Engineer: A tryptophan on one of the target's helices sits in the middle of this site. The target is a toxin from Rhodopseudomonas, and the binder is an antibody Fv.

Target sequence: MARKFRLSEQAEADLNSIWRYIASADVRAANGQIDRLTEAMDLLAEAPLAGRARPEFGAQLRSFFLRGYTIFYVVTPGGIEIARVLHERMDIDPADFS

Starting Fv: VH: QVQLVESGGNVVQPGRSLRLSCTASGFTFSDYLMHWVRQAPDKGLEWVAIISQDGRFKFYADSVKGRFTISRDNSKDTLYLQMNSLRAEDTAVYYCAKEVSSERFTGAMDVWGQGTTVTVSS VL: DIQMTQSPSTLSASVGDRVTITCRASQSVDNLLAWYQQKPGKAPKLLIYKASNLQSGVPSRFSGSGSGTEFTLTISGLQPDDFATYYCQQGKDTSTFGQGTKVEIK

The two are predicted to dock like this:
Amino acid sequence: MARKFRLSEQAEADLNSIWRYIASADVRAANGQIDRLTEAMDLLAEAPLAGRARPEFGAQLRSFFLRGYTIFYVVTPGGIEIARVLHERMDIDPADFS
Amino acid sequence: QVQLVESGGNVVQPGRSLRLSCTASGFTFSDYLMHWVRQAPDKGLEWVAIISQDGRFKFYADSVKGRFTISRDNSKDTLYLQMNSLRAEDTAVYYCAKEVSSERFTGAMDVWGQGTTVTVSS
Amino acid sequence: DIQMTQSPSTLSASVGDRVTITCRASQSVDNLLAWYQQKPGKAPKLLIYKASNLQSGVPSRFSGSGSGTEFTLTISGLQPDDFATYYCQQGKDTSTFGQGTKVEIK
Repeated sequence: MARKFRLSEQAEADLNSIWRYIASADVRAANGQIDRLTEAMDLLAEAPLAGRARPEFGAQLRSFFLRGYTIFYVVTPGGIEIARVLHERMDIDPADFS
Repeated sequence: QVQLVESGGNVVQPGRSLRLSCTASGFTFSDYLMHWVRQAPDKGLEWVAIISQDGRFKFYADSVKGRFTISRDNSKDTLYLQMNSLRAEDTAVYYCAKEVSSERFTGAMDVWGQGTTVTVSS
Repeated sequence: DIQMTQSPSTLSASVGDRVTITCRASQSVDNLLAWYQQKPGKAPKLLIYKASNLQSGVPSRFSGSGSGTEFTLTISGLQPDDFATYYCQQGKDTSTFGQGTKVEIK
């Protein structure tokens, strides 16, 4: 029985934006970055507590940093739900999660 | 010879659905992002949608978002546009087009089909 | 949503003339700007991409310049084959076309 990640609408838009930003210079690099992020999401679905608890942004929110991006997620019965994927240089605000 | 051929244009009533196809030949289809662009009678060009090489990333014009779905089947060298909830303002010639670069997303389209006509009227 | 405004809307010219078409973006599109030619009943033809790169097979009398918000297509020595409608297109944020510029024989 496989635990799964699920993308919120905002997280899907985040990944699209990341891909498009990188793809303007190099589509192959853009694909690679998305692959690394989604691979990390697969691993987090199997080990949801690997990320750091972030109650300052949301009561059930956790985060995992990977290669210049932070994956924000919550634990679900079937795995995890990805709330946001934000670049490390972005200011993080509790409103980004509501 | 690089070629794109659209098909599936028809006359349909408002609220109906239609699926367009675009068959590619003469180039490695899976290496390129693909676009749909439309042109209403006696009007200018309107970009509709783009899809990445492997189909994972899709972008739409606001005018069609939520109603149209772009897709591709790289095993058949074919691009698709599923058009749902059609409106009179969707009446146009629909072109498929190939992104100029296999290496980067520029938005420029170097090869175009001849178009297929969609008419939405009661 | 980036708006693209072309000027002029219509341009009358004679064979041999130098013509200039301007395209202005509502916000920066970097160099992600393309120019197309379209004749009645035909699909558009790419002339210029990335603001100034001449597409293969396009005559050297066509040139493009500009970056950011202001772009120009120039046709040096207009030929009979060049009477057509021209569109600019940005590829920075989704994509949008200008309204078009019709180049007519004087």

Analyst: That is Trp19. Target residues go unprefixed, while H: and L: mark the binder's heavy and light chains, each numbered sequentially. All structures and binding outcomes here come from prediction, not measurement.

Engineer: H:Leu33 rests on Trp19, H:Gln53 grazes Val27, H:Phe59 lies against Asn16, Trp19 and Arg20, and L:Asp93 forms a salt bridge with Arg20. How would H:L33V+H:Q53D+H:F59Y+L:D93G change the interaction?

Analyst: It is predicted to strengthen it, so this variant becomes the parent sequence. H:Asp53 pairs with Arg28 and hydrogen-bonds to Asn31. H:Tyr59 keeps the ring's packing and bonds to the Asn16 backbone, L:Gly93 holds Arg20 through its own backbone, and H:Val33 only brushes Trp19. The new polar contacts may help, but no replacement can be credited alone.

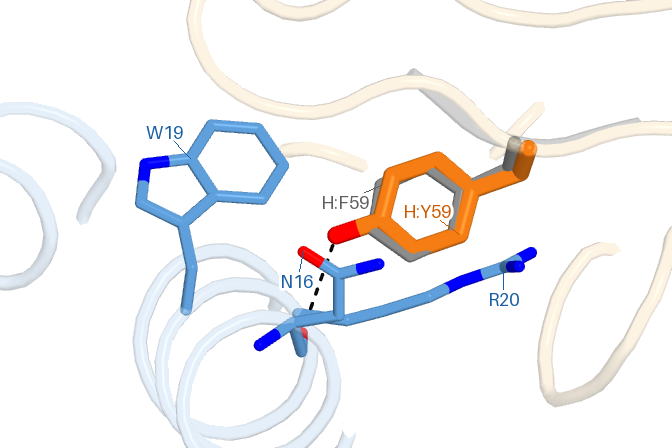
H:F59Y beside Asn16, Trp19 and Arg20, with the old side chain gray, the new one orange and target residues blue. In every panel, a dashed line is a polar contact in that particular model; the description keeps to bonds found in a majority of the models.

Engineer: In CDR-H2, H:Ser52 touches Trp19, H:Phe57 covers Leu15, Asn16, Trp19 and Ile34, and H:Tyr59 lies alongside. In CDR-H3, H:Glu103 bonds to Val27, backbone to backbone. Up, down or flat for H:S52R+H:F57V+H:Y59N+H:E103S?

Analyst: Far down, in the prediction. No reliable binding arrangement emerges. Removing aromatic rings and putting arginine beside Trp19 could each disrupt packing.

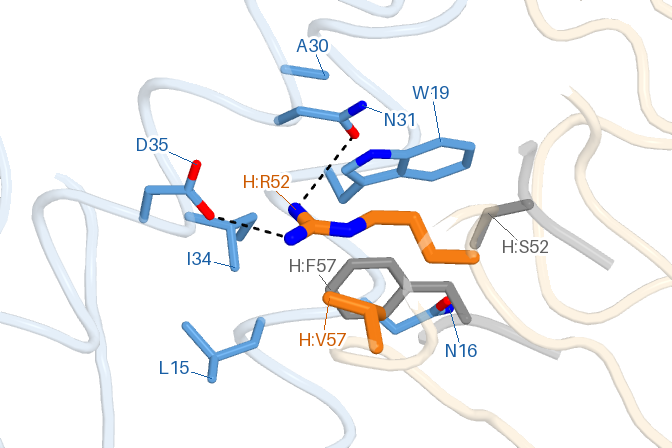
H:F57V and H:S52R with target residues including Trp19, Asn31 and Ile34.

Engineer: Would H:S52N alone, at that serine against Trp19, make the binder better?

Analyst: Probably not; predicted binding looks much worse. H:Asn52 stays on Trp19 and adds a hydrogen bond to Asn31, while H:Arg56 leaves Ile34. These contacts don't explain so large a drop.

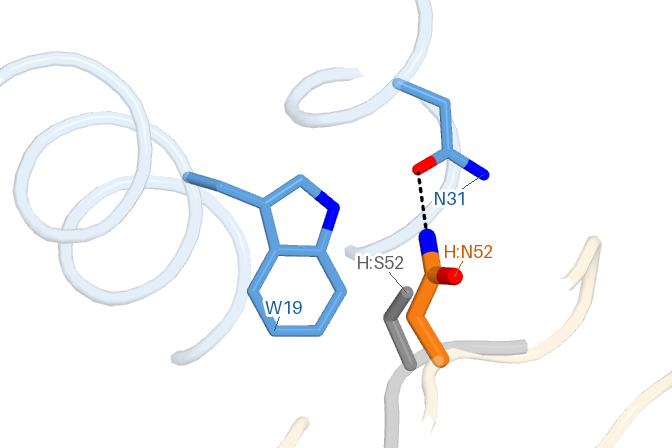
H:S52N beside Trp19 and Asn31.

Engineer: H:Arg104 touches Ala25, and H:Phe105 packs against Trp19, Arg20 and Ala23, with a backbone bond to Ala23. Changing them along with H:Phe57 and H:Glu103, how does H:F57W+H:E103F+H:R104K+H:F105N look?

Analyst: Poor; predicted binding deteriorates sharply, and the complex has no dependable placement. Both phenylalanines flanking Trp19 change, a plausible but unisolated cause.

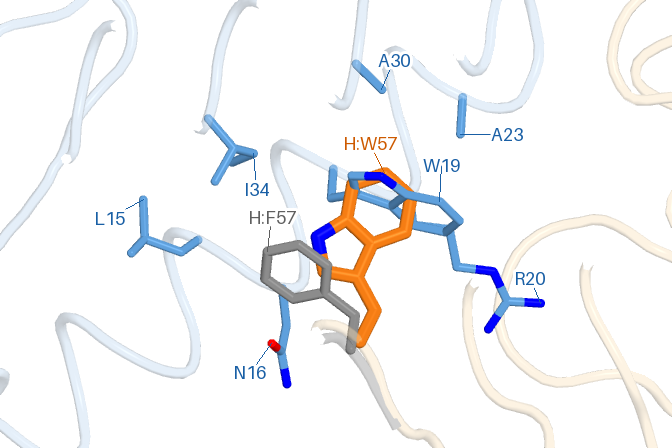
H:F57W overlaid on the parent sequence's pose, with target residues including Leu15, Trp19 and Ile34.

Engineer: H:Ser102 skims Val27 and Arg28, and L:Gly91 skims Arg20. Does H:S102E+H:F105A+L:G91R+L:G93S, which also replaces the ring on Trp19 and the glycine bonded to Arg20, improve complementarity?

Analyst: No, modelled binding worsens greatly. H:Ala105 retains only Ala23, L:Ser93 loses the Arg20 bond, and H:Glu102 just grazes Val27. L:Arg91 hydrogen-bonds to Arg20 but brings like charges together. Lost packing and repulsion may both contribute.

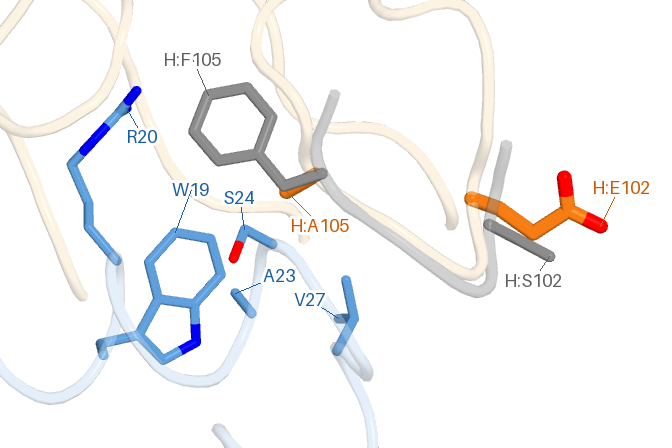
H:F105A and H:S102E with Trp19, Arg20, Ala23, Ser24 and Val27.

Engineer: With H:F57R alone, replacing the ring over Leu15, Asn16, Trp19 and Ile34, would the binder lose grip?

Analyst: Yes, its predicted grip loosens. H:Arg57 gains a salt bridge to Glu12 and a hydrogen bond to Asn16, and still touches Trp19 and Ile34. But it leaves Leu15, and H:Tyr59 loses its bond to the Asn16 backbone. This largely hydrophobic patch probably suits a flat ring better than a flexible, charged chain.

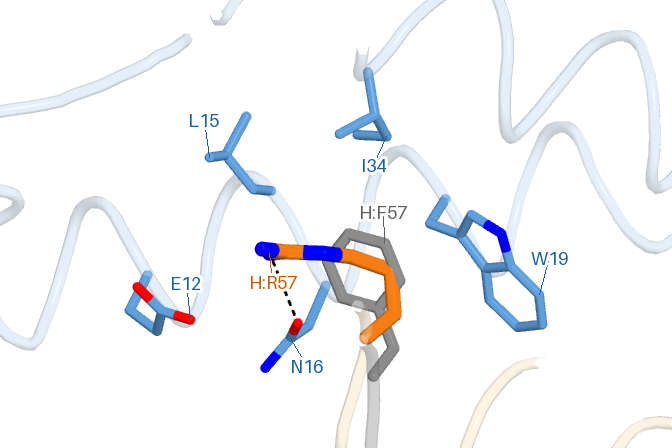
H:F57R with Glu12, Leu15, Asn16, Trp19 and Ile34.

Engineer: H:Asp54 makes only glancing contact with Asn31. How would H:D54N change the interaction?

Analyst: It strengthens it in the prediction, and the parent sequence takes this replacement. H:Asn54 merely brushes Asn31 and Asp35, so the benefit may come from removing a negative charge near Asp35. H:Val33 and H:Ile50 now settle on Trp19, while H:Tyr59 shifts toward Glu12, giving up Trp19 and its Asn16 hydrogen bond.

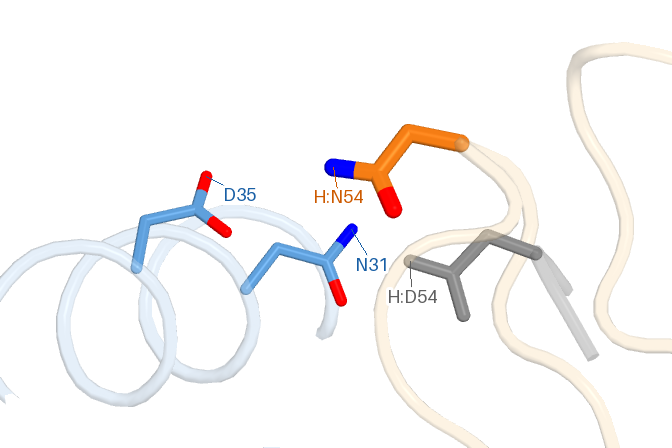
H:D54N beside Asn31 and Asp35.

Engineer: H:Ser52 still touches Trp19. Is H:S52T up, down or flat?

Analyst: Down, as computed. Threonine keeps that contact, but H:Ile50 leaves Trp19 and H:Tyr59 leaves Glu12 and Ala13. Branching close to the backbone may nudge the neighbours out of place.

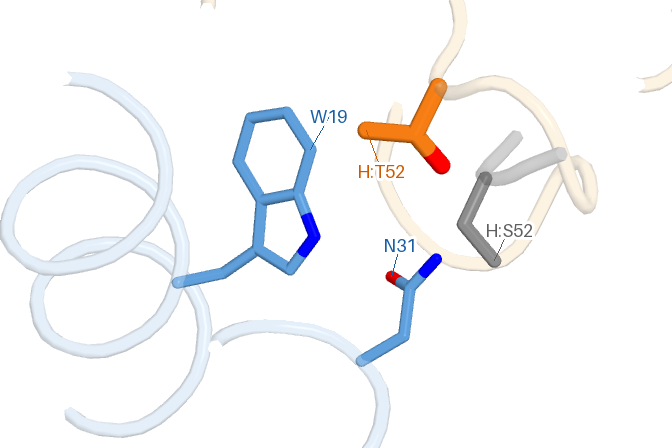
H:S52T beside Trp19 and Asn31.

Engineer: The H:Ser102 backbone now hydrogen-bonds to Arg28. Would H:S102D make the binder better?

Analyst: Probably not; predicted binding looks unchanged. The backbone bond persists, and the aspartate forms no salt bridge with Arg28, so its charge apparently goes unused.

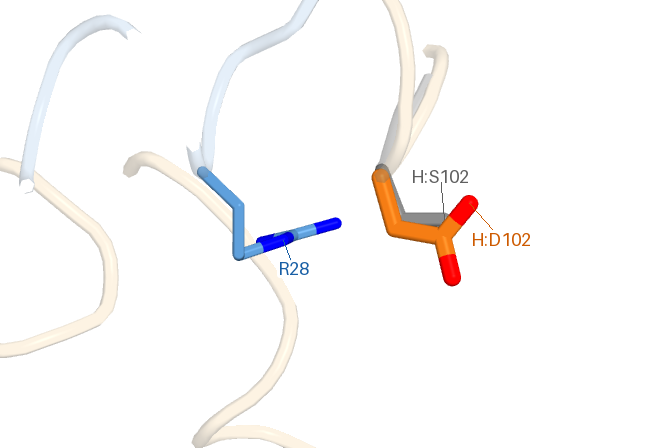
H:S102D beside Arg28.

Engineer: Back to the serine against Trp19: how does H:S52N look in the current parent sequence?

Analyst: Promising: predicted binding improves, and the replacement is carried forward. H:Asn52 again packs against Trp19 and bonds to Asn31, while H:Phe57 slips off Leu15. The only sequence difference from the earlier H:S52N variant is H:D54N. The amide may pay off only once that nearby charge is gone, though the contacts don't explain the reversal.

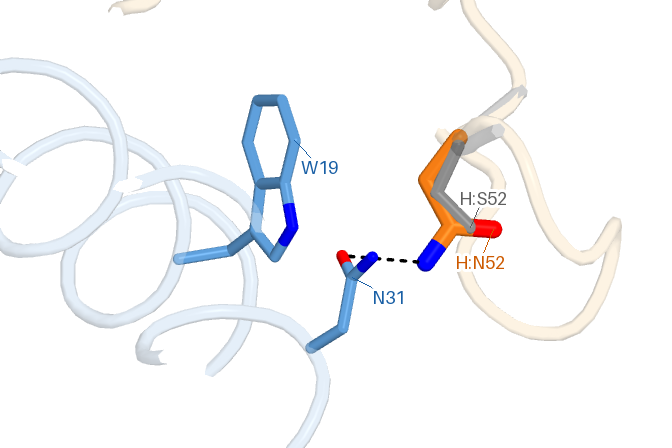
H:S52N with Trp19 and Asn31.

Engineer: Does H:S102A, at the serine whose backbone binds Arg28, improve complementarity?

Analyst: No, computed binding is about the same. H:Ala102 loses that bond and only skims Val27, suggesting the bond contributes little.

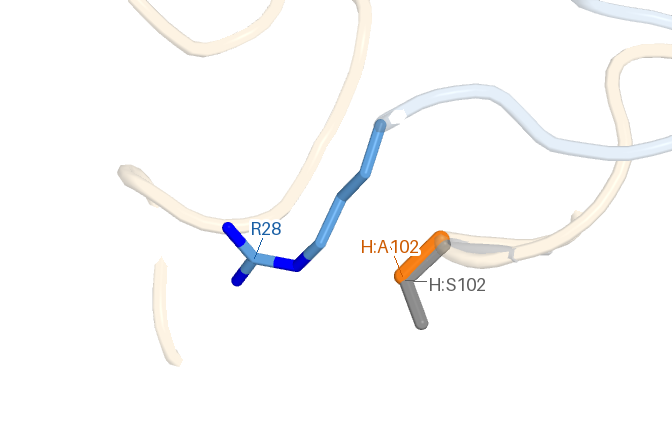
H:S102A beside Arg28.

Engineer: H:Phe105 spans Trp19, Arg20 and Ala23. Would the H:F105V variant lose grip?

Analyst: Yes, its grip is expected to loosen. Valine keeps Trp19, Ala23 and the backbone bond but no longer reaches Arg20. H:Val33 and H:Ile50 leave Trp19, and H:Asn52 loses Asn31; new CDR-H2 contacts with Leu15 and Asn16 don't compensate. The larger ring probably helps seat the whole interface.

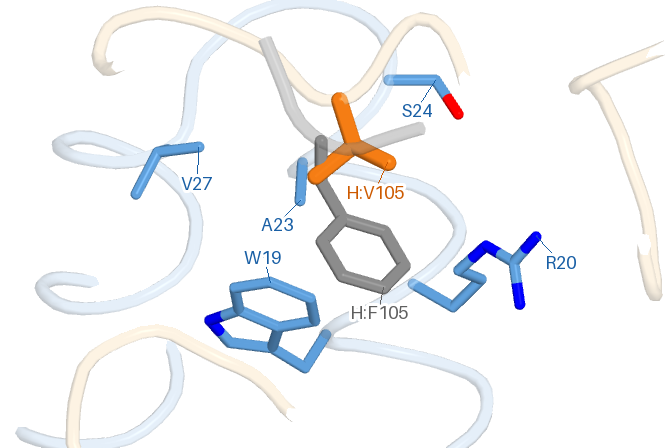
H:F105V with Trp19, Arg20, Ala23, Ser24 and Val27.

Engineer: H:Asp53 pairs with Arg28 and bonds to Asn31. How would H:D53N change the interaction?

Analyst: By the prediction, it likely wouldn't. The Asn31 bond survives, while both the salt bridge and the H:Ser102 bond to Arg28 disappear. H:Asn54 gains a hydrogen bond to Asp35 and H:Asn52 packs against Asn31, which may offset the losses.

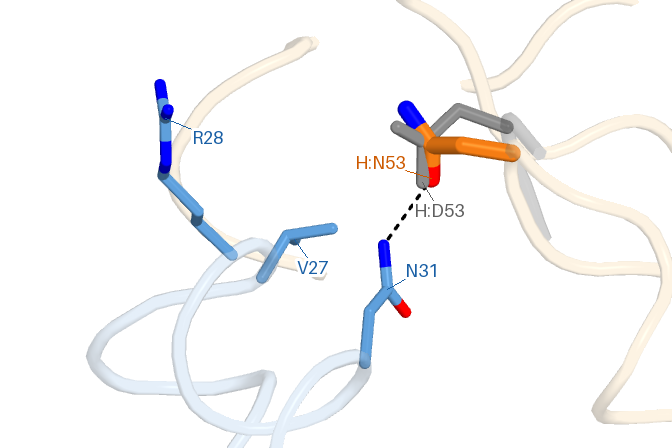
H:D53N with Val27, Arg28 and Asn31.

Engineer: H:Ile50 touches Trp19, H:Arg56 forms a salt bridge with Asp35, H:Ser102 bonds to Arg28, and L:Gly91 grazes Arg20. Up, down or flat for H:I50T+H:R56N+H:S102G+L:G91Y?

Analyst: Steeply down, as modelled, and the binder shifts position. H:Thr50, H:Asn56 and L:Tyr91 make no lasting target contact, H:Gly102 only brushes Val27, and L:Gly93 releases Arg20. Losing the Asp35 pairing and some Trp19 packing may matter, but these effects can't be separated.

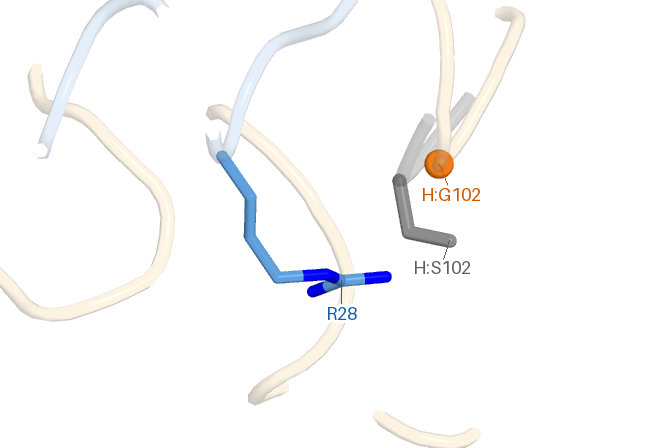
H:S102G beside Arg28.

Engineer: H:Asp31 skims Arg28, H:Arg56 holds Asp35, H:Phe57 covers Asn16, Trp19 and Ile34, and H:Tyr59 meets Glu12, Ala13 and Asn16. Would H:D31W+H:R56Y+H:F57Y+H:Y59F make the binder better?

Analyst: Probably not; the prediction looks far worse, with no trustworthy docking. Added bulk and the loss of the charge facing Asp35 are possible causes, but there are no dependable contacts to check.

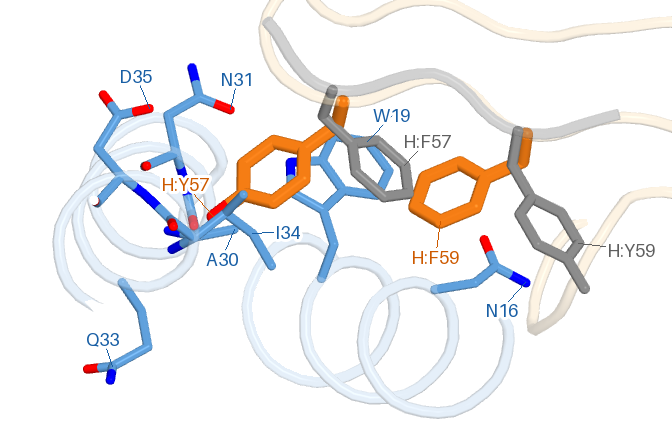
H:F57Y and H:Y59F overlaid on the parent sequence's pose, with target residues including Asn16, Trp19 and Ile34.

Engineer: Which design comes out best overall?

Analyst: The one carrying H:L33V+H:S52N+H:Q53D+H:D54N+H:F59Y+L:D93G. Its predicted binding is far better than the starting design's, with a confidently modelled interface.

Final Fv: VH: QVQLVESGGNVVQPGRSLRLSCTASGFTFSDYVMHWVRQAPDKGLEWVAIINDNGRFKYYADSVKGRFTISRDNSKDTLYLQMNSLRAEDTAVYYCAKEVSSERFTGAMDVWGQGTTVTVSS VL: DIQMTQSPSTLSASVGDRVTITCRASQSVDNLLAWYQQKPGKAPKLLIYKASNLQSGVPSRFSGSGSGTEFTLTISGLQPDDFATYYCQQGKGTSTFGQGTKVEIK

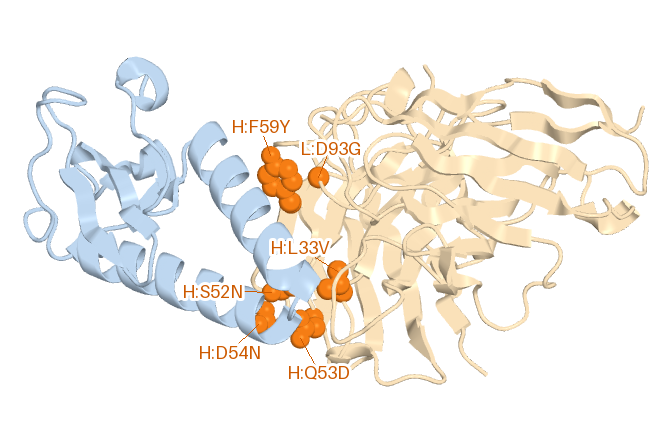
The whole final complex, with the target pale blue, the binder pale orange and side chains that differ from the start as orange spheres.

Engineer: So what does this target want from a binder?

Analyst: The predictions favor enclosing Trp19, with phenylalanine at H:57 and H:105, aliphatic side chains at H:33 and H:50, and H:Tyr59 along the same helix. Around Asn31 they favor short polar residues: aspartate or asparagine at H:53, neutral asparagine at H:54, and asparagine at H:52 only alongside H:Asn54. H:Arg56 facing Asp35 and L:Gly93 beside Arg20 belong to the best design, though neither is tested alone. H:102 tolerates serine, alanine or aspartate.

They disfavor arginine at H:57, a smaller side chain at H:105 and threonine at H:52. Bulky residues at L:91 appear only in combinations predicted to bind much worse, so they deserve caution. An added salt bridge or hydrogen bond is no assurance of better predicted binding, especially at the cost of packing around Trp19.